# A nanobody against a bacterial KTSC domain

A glutamine on one helix is the hub of this site on a bacterial KTSC domain-containing protein, meeting the nanobody through both hydrogen bonds and packing. Every structure and binding outcome here is computed, and nothing is measured.

Target sequence: MNWIETPESSNLTRFGYDKATHVLTVEFKNGGRYNYFDVPQPVFEQMKAAPSKGQFLAKTIKNNYRYARV

Starting nanobody: QVQLVESGGGMVQPGGSLRLSCAASGFTIDKFFMSWVRRAPGKGPEWVSTISTGEYPPSYADSVKGRFTISRDNAKNTLYLQMNSLKPEDTALYYCTAHPLGPRRSSYSGKLYWGQGTQVTVSS

Predicted structure:
Amino acid sequence: MNWIETPESSNLTRFGYDKATHVLTVEFKNGGRYNYFDVPQPVFEQMKAAPSKGQFLAKTIKNNYRYARV
Amino acid sequence: QVQLVESGGGMVQPGGSLRLSCAASGFTIDKFFMSWVRRAPGKGPEWVSTISTGEYPPSYADSVKGRFTISRDNAKNTLYLQMNSLKPEDTALYYCTAHPLGPRRSSYSGKLYWGQGTQVTVSS
Repeated sequence: MNWIETPESSNLTRFGYDKATHVLTVEFKNGGRYNYFDVPQPVFEQMKAAPSKGQFLAKTIKNNYRYARV
Repeated sequence: QVQLVESGGGMVQPGGSLRLSCAASGFTIDKFFMSWVRRAPGKGPEWVSTISTGEYPPSYADSVKGRFTISRDNAKNTLYLQMNSLKPEDTALYYCTAHPLGPRRSSYSGKLYWGQGTQVTVSS
């Protein structure tokens, strides 16, 4: 799994995606790390393209996919 | 019922252009992640491009960035892929796919829907 650093984001440190398991992992600047399950690759690719990764996460990922703190 | 029908494929020389179309029925495309996926001979599926609900820029595989442009026409419920500067490596069966936002928002059982594909062949 390759990490994508988000130094420009006020909330996210980095995120990564596992194509084989469809798990998106997000690490927050406040120390929290979360797995989001059953995230399709197209959704991850849109997150990479989003101007605000944090807003995309909140609006599109968190509301639609199960997640757990790691 | 959800249906996706691709068209616009054909044979072109290297450096040529093609525009693919995907007519959708049974849902409104502006509410879904819409993608192009291609399958070259003897290879598994390769993601090409995705466009979503309109508030985010489209995304592209590195191999096609700057050459391909995904777009949609919501009035015609149709997805497009403009392919420029085509290379032999772009030879593949191109599929349109529709992906619901997530399990909670779809009656489609979370299924990724595929069209039948349209063939693009780039050779001299």

Numbering runs sequentially along each chain, without an antibody scheme. The glutamine, target Q46, hydrogen bonds with S52, S59 and the P57 backbone in the binder's CDR2, while binder F33 and T50 rest against it. Framework W47 meets target E45, and CDR3 reaches target P40 and N64.

Each trial makes swaps in the parent sequence, the best binder so far. They carry forward only where stated.

## Trial 1: S59T, R104D

The S59T, R104D mutant is classed as reducing predicted affinity. Binder S59 lies against target E45 and hydrogen bonds to Q46, where threonine's extra methyl may fit poorly. R104D reverses a CDR3 charge that only grazes target N63. The variant has no reliable pose to separate these effects.

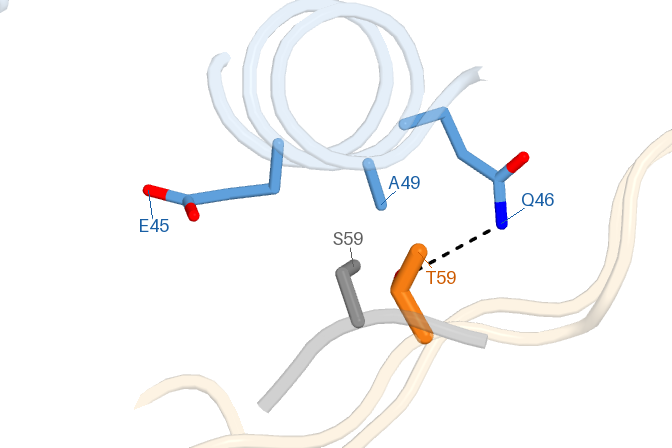
S59T beside target E45, Q46 and A49, with the old side chain gray, the new one orange and target residues blue. Dashes in these pictures mark polar contacts in a single prediction; the description keeps to bonds found in a majority of the models.

## Trial 2: S35R, S52R, P58H, L101F

It seems that S35R, S52R, P58H and L101F, placed in the parent sequence, are unfavorable to predicted binding. Arginine may be too long to reproduce the S52 hydrogen bond to target Q46. The other positions only brush the target beforehand, and the new contacts are uncertain.

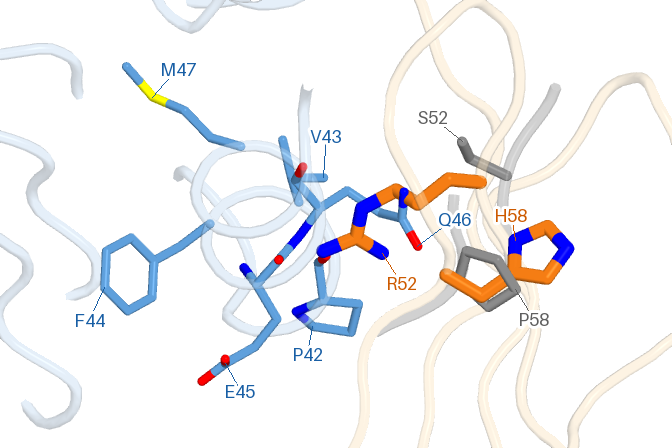
S52R and P58H, laid onto the parent's pose, near target P42, E45 and Q46.

## Trial 3: F33I, Y56F, P57S, R105Y

Relative to the parent sequence, F33I, Y56F, P57S and R105Y seem to disfavor the modelled complex. In the parent, CDR1's F33 covers target V43, Q46, F56 and T60, binder Y56 and P57 share target P51, and R105 meets target N64. Losing the rings at 33 and 57 may loosen this packing, though the variant cannot be placed reliably.

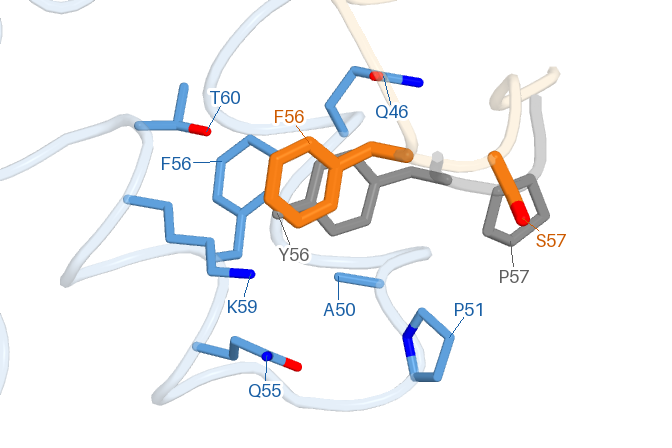
Y56F and P57S near target Q46, A50, P51 and F56.

## Trial 4: D30S, H99Y

The binder receives D30S and H99Y, and predicted binding declines. D30 in CDR1 has no lasting target contact, while H99 in CDR3 rests on target P40. With no dependable new pose, the contacts do not explain the decline.

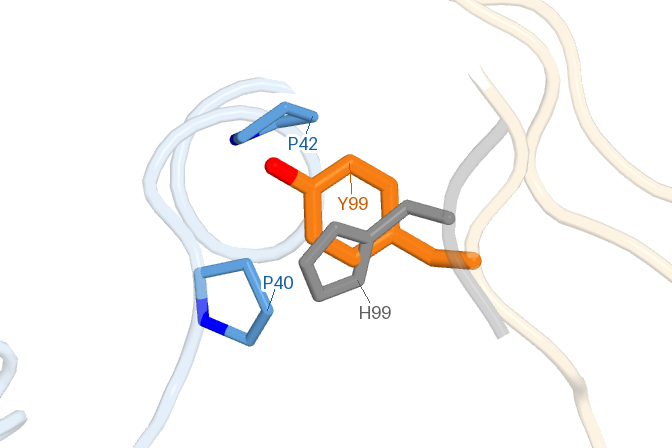
H99Y beside target P40 and P42.

## Trial 5: S35F, E55N

The S35F, E55N mutant is predicted to be affinity-reducing. S35 in CDR1 skims target P42, and E55 in CDR2 has no steady partner. A phenyl ring could crowd the space a serine occupies, but the variant's geometry is unresolved.

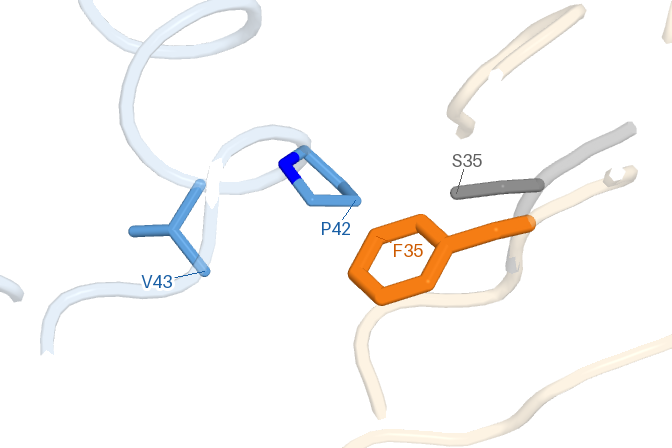
S35F beside target P42 and V43.

## Trial 6: T53N, L101F, S109Y, L112E

In the parent sequence, T53N, L101F, S109Y and L112E seem inconsequential for predicted binding. Y109 gives CDR3 new packing against target N64, position 101 shifts its glancing contact from target N64 to T60, and positions 53 and 112 stay unengaged.

Elsewhere, binder S35 settles against target P42 and W47 against target Q41. However, S52 loses its hydrogen bond and packing with target Q46, and P57 leaves target P51. Gains and losses may cancel, and the parent stays.

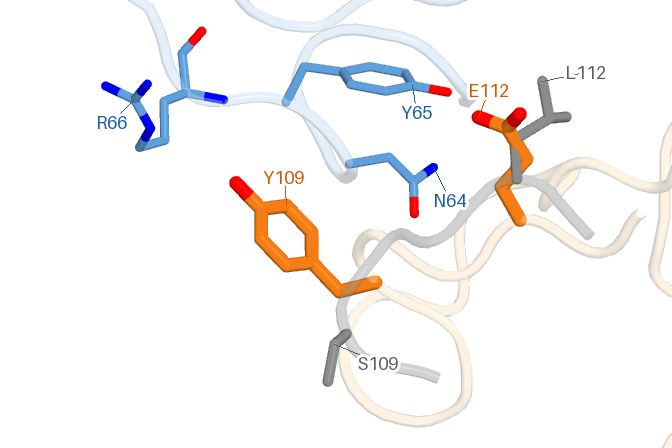
S109Y and L112E with target N64, Y65 and R66, the old binder laid onto the new pose.

## Trial 7: S59R, P103L

Compared with the parent sequence, S59R and P103L are predicted to disfavor complex formation. Arginine might seem a match for target E45, but it replaces a compact hydrogen-bond partner of target Q46. P103 hardly meets target N64, though its ring may shape CDR3. No trustworthy pose tests either idea.

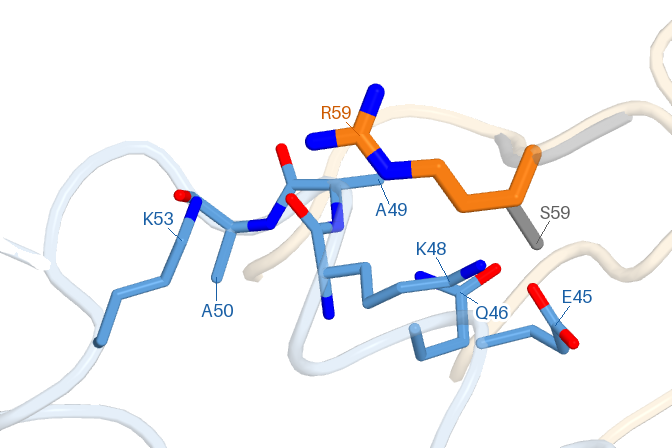
S59R, laid onto the parent's pose, near target E45, Q46 and K48.

## Trial 8: D30S, F33L, E55I, L101Y

The swaps D30S, F33L, E55I and L101Y bring a decline in computed binding. Of the original residues, only F33 packs substantially against the target. Leucine keeps its hydrophobicity but lacks its flat face, a plausible cost, although the new arrangement is unclear.

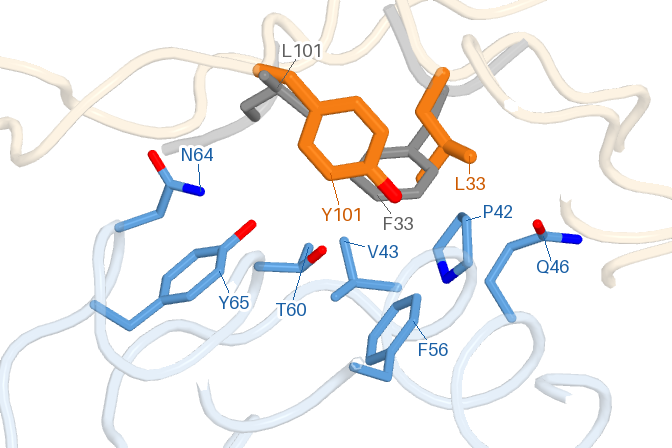
F33L and L101Y with target V43, Q46, F56, T60 and N64.

## Trial 9: F33Y, Y56A

Prediction classes the F33Y, Y56A mutant as affinity-reducing. Alanine removes the ring that covers target A50, P51 and F56, while tyrosine at 33 brings a hydroxyl toward a partly nonpolar patch. Either could hurt, and no convincing pose distinguishes them.

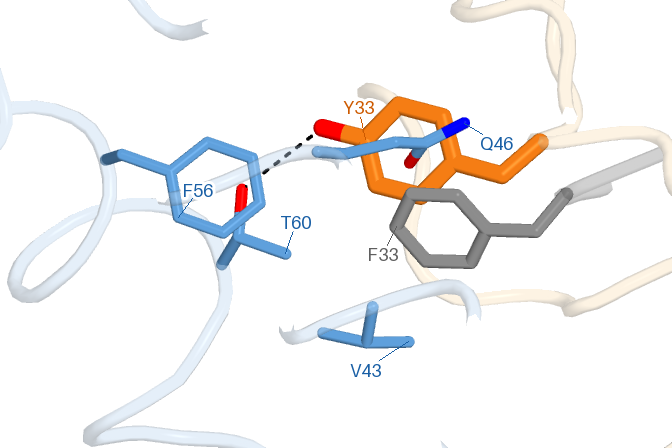
F33Y among target V43, Q46, F56 and T60.

## Trial 10: T50N, Y56H

It seems that T50N and Y56H are unfavorable to the parent sequence's modelled binding. T50 fits against target P42 and Q46, and Y56 against a nonpolar patch. Both replacements are more polar and may be costlier to bury, but their contacts remain undetermined.

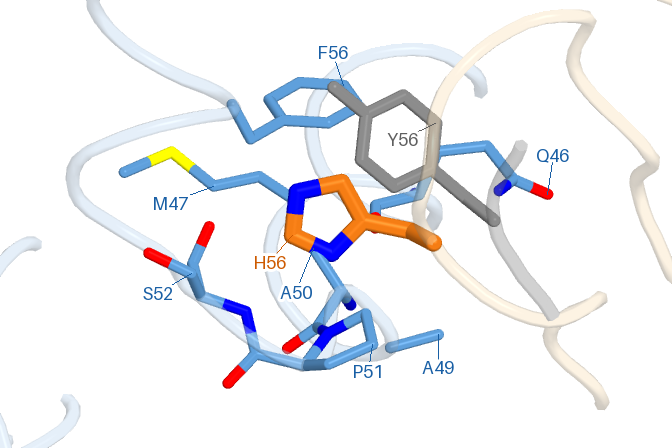
Y56H, laid onto the parent's pose, near target A50, P51 and F56.

## Trial 11: Y56I, S59M

Relative to the parent sequence, Y56I and S59M seem to disfavor the predicted complex. Isoleucine offers no aromatic face to target P51 and F56, and methionine has no hydroxyl for target Q46. The pose is uncertain, but hydrophobicity alone appears insufficient.

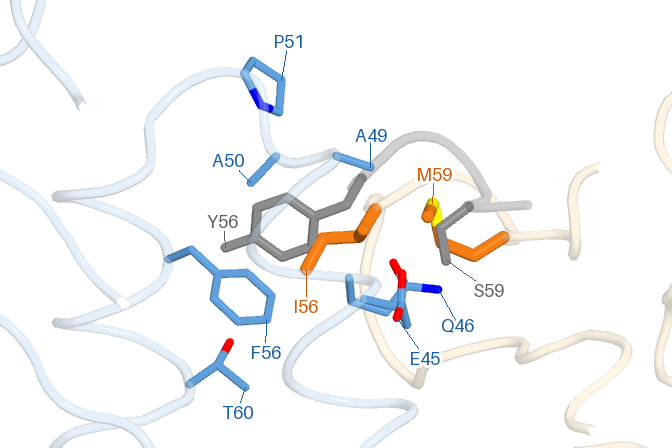
Y56I and S59M with target E45, Q46, P51 and F56.

## Trial 12: S59H, R104S

The binder takes S59H and R104S, and expected binding falls. A ring replaces the serine beside target E45 and Q46, and the arginine skirting target N63 is shortened. No clear pose emerges. Every replacement at 59 is larger than serine, suggesting limited room, though none is tested alone.

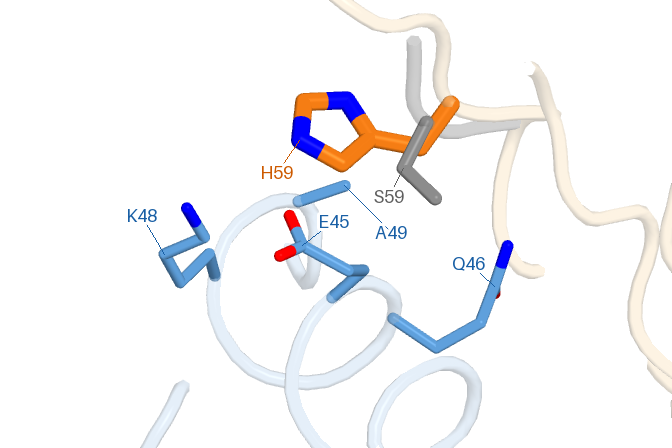
S59H beside target E45, Q46, K48 and A49.

## Trial 13: H99Y, L112E

The H99Y, L112E mutant is classed as enhancing predicted affinity, and it becomes the parent sequence. Where histidine meets only target P40, the larger tyrosine spans P40 and P42. Position 112 has no steady contact before or after. Binder L101 gains packing against target Y65, while P57 slips off target P51.

Aromatic rings sit well on prolines, which may explain the gain. Yet H99Y fares worse alongside D30S in trial 4, so its companion swap appears to matter.

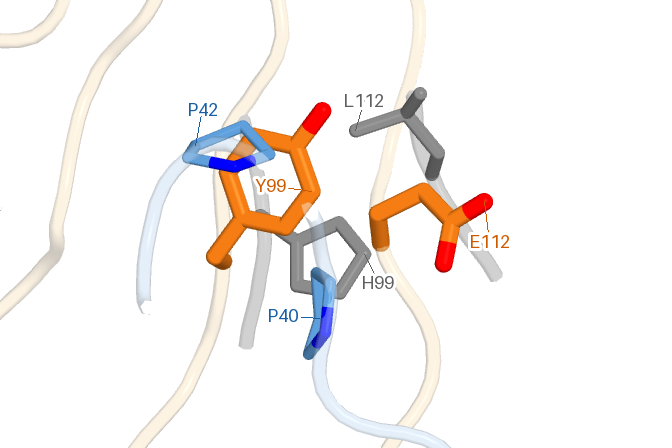
H99Y and L112E with target P40 and P42.

## Trial 14: T50L, P58M

Placed in the parent sequence, T50L and P58M seem strongly unfavorable to predicted binding. Leucine may overfill threonine's place against target P42 and Q46. P58 only grazes target Q46, but losing its rigidity could disturb the neighboring P57 backbone hydrogen bond. The variant finds no well-defined placement.

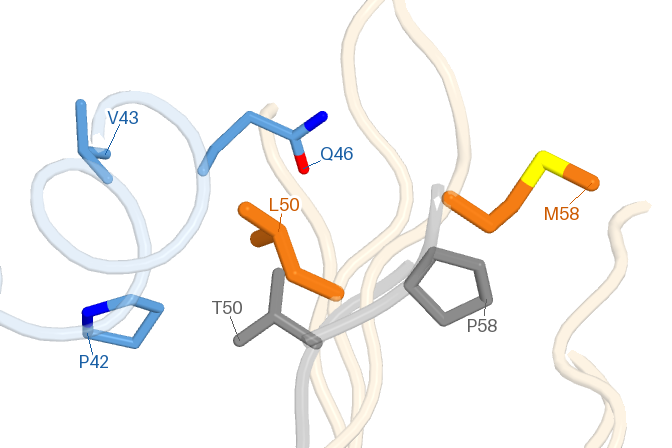
T50L and P58M near target P42, V43 and Q46.

## Trial 15: F33R, Y56I, Y99F, R105A

Against the parent sequence, F33R, Y56I, Y99F and R105A are predicted to disfavor complex formation greatly. Both binder rings touching target F56 disappear, one replaced by a charge. Alanine cannot reproduce the R105 hydrogen bond to the target's N64 backbone or its packing against N64 and Y65. Position 99 also loses its hydroxyl. Without a credible pose, the damage cannot be apportioned.

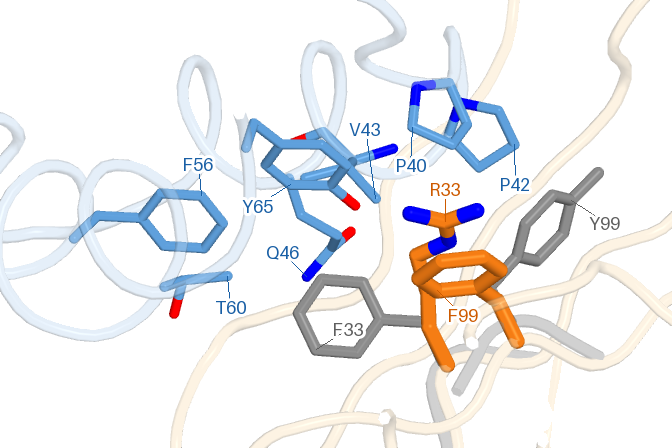
F33R and Y99F, laid onto the parent's pose, with target P40, V43, F56 and Y65.

## Trial 16: Y56F, R105N

The binder receives Y56F and R105N, and modelled binding declines. Phenylalanine keeps contact with target A50 and F56 but loses P51. The shorter N105 gives up arginine's hydrogen bond and packing at target N64 and Y65. Binder P57 shifts from target A49 to P51, and S59 adds packing against target Q46, apparently without making up the loss.

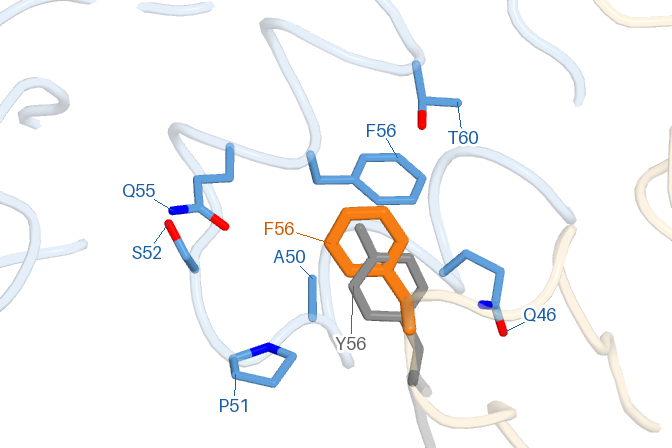
Y56F beside target A50, P51 and F56.

## Trial 17: G54P, G102L

The G54P, G102L mutant is predicted to be strongly affinity-enhancing, and both swaps enter the parent sequence. Their own contacts do not explain this: position 54 stays off the target, and L102 merely brushes target N64, losing glycine's backbone hydrogen bond.

Elsewhere, binder Y99 trades target P42 for V43 and gains a hydrogen bond to target Y65, which L101 leaves. S59 gains a hydrogen bond to the target's E45 backbone while its own backbone loses one to target Q46. Replacing flexible glycines may steady CDR2 and CDR3, lowering the cost of ordering them.

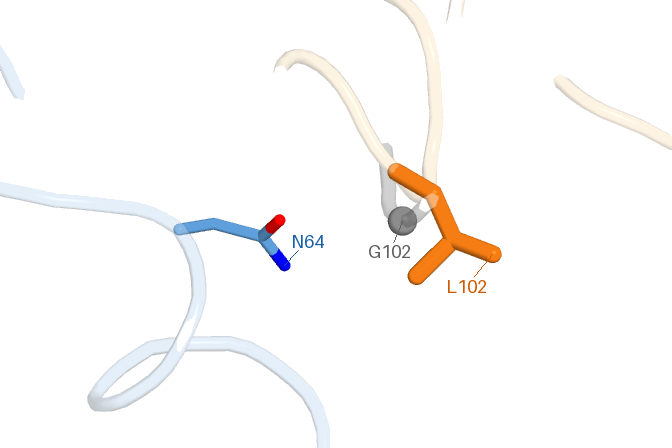
G102L beside target N64.

## Trial 18: K31D, L102N, S107G, E112L

It seems that K31D, L102N, S107G and E112L are favorable to predicted binding, and all are kept. The restored L112 packs against target P40, whereas glutamate only skims target P42. Positions 31 and 107 remain without steady partners, and 102 still lightly touches target N64. Leucine against proline is a plausible nonpolar gain, but it is not isolated.

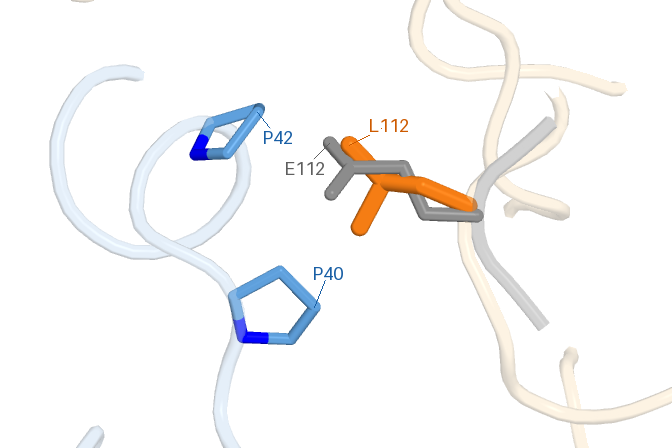
E112L near target P40 and P42.

## The design with K31D, G54P, H99Y, G102N and S107G

The trial 18 variant is the best overall, ranking far above the start with a confidently predicted interface.

Final sequence: QVQLVESGGGMVQPGGSLRLSCAASGFTIDDFFMSWVRRAPGKGPEWVSTISTPEYPPSYADSVKGRFTISRDNAKNTLYLQMNSLKPEDTALYYCTAYPLNPRRSGYSGKLYWGQGTQVTVSS

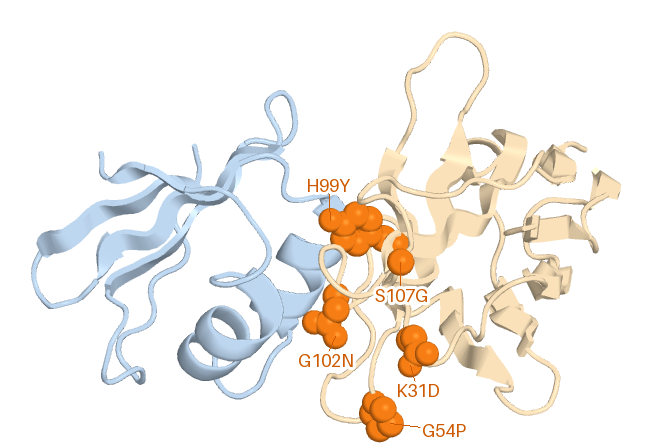
The whole final complex, with the target pale blue, the binder pale orange and side chains that differ from the start as orange spheres.

## What this target wants

The predictions favor compact CDR2 residues around target Q46: T50 for packing, and S52, S59 and the P57 backbone for hydrogen bonds. Aromatic rings flank them, with F33 on target V43, Q46, F56 and T60, Y56 on target A50, P51 and F56, and W47 on target Q41 and E45. In the final model, binder E55 also forms a salt bridge with target K59.

In CDR3, the favored design sets Y99 against target P40, V43 and Y65, with a hydrogen bond to the last. Nonpolar L112 shares target P40, while P103 and R104 lie against target N64. Replacing the glycines at 54 and 102 together is also favored, despite little direct contact.

Because swaps come in groups, advice on single positions is inference. The predictions argue against bulkier side chains at binder positions 50, 52 and 59, and against replacing F33 or Y56, even with other aromatics.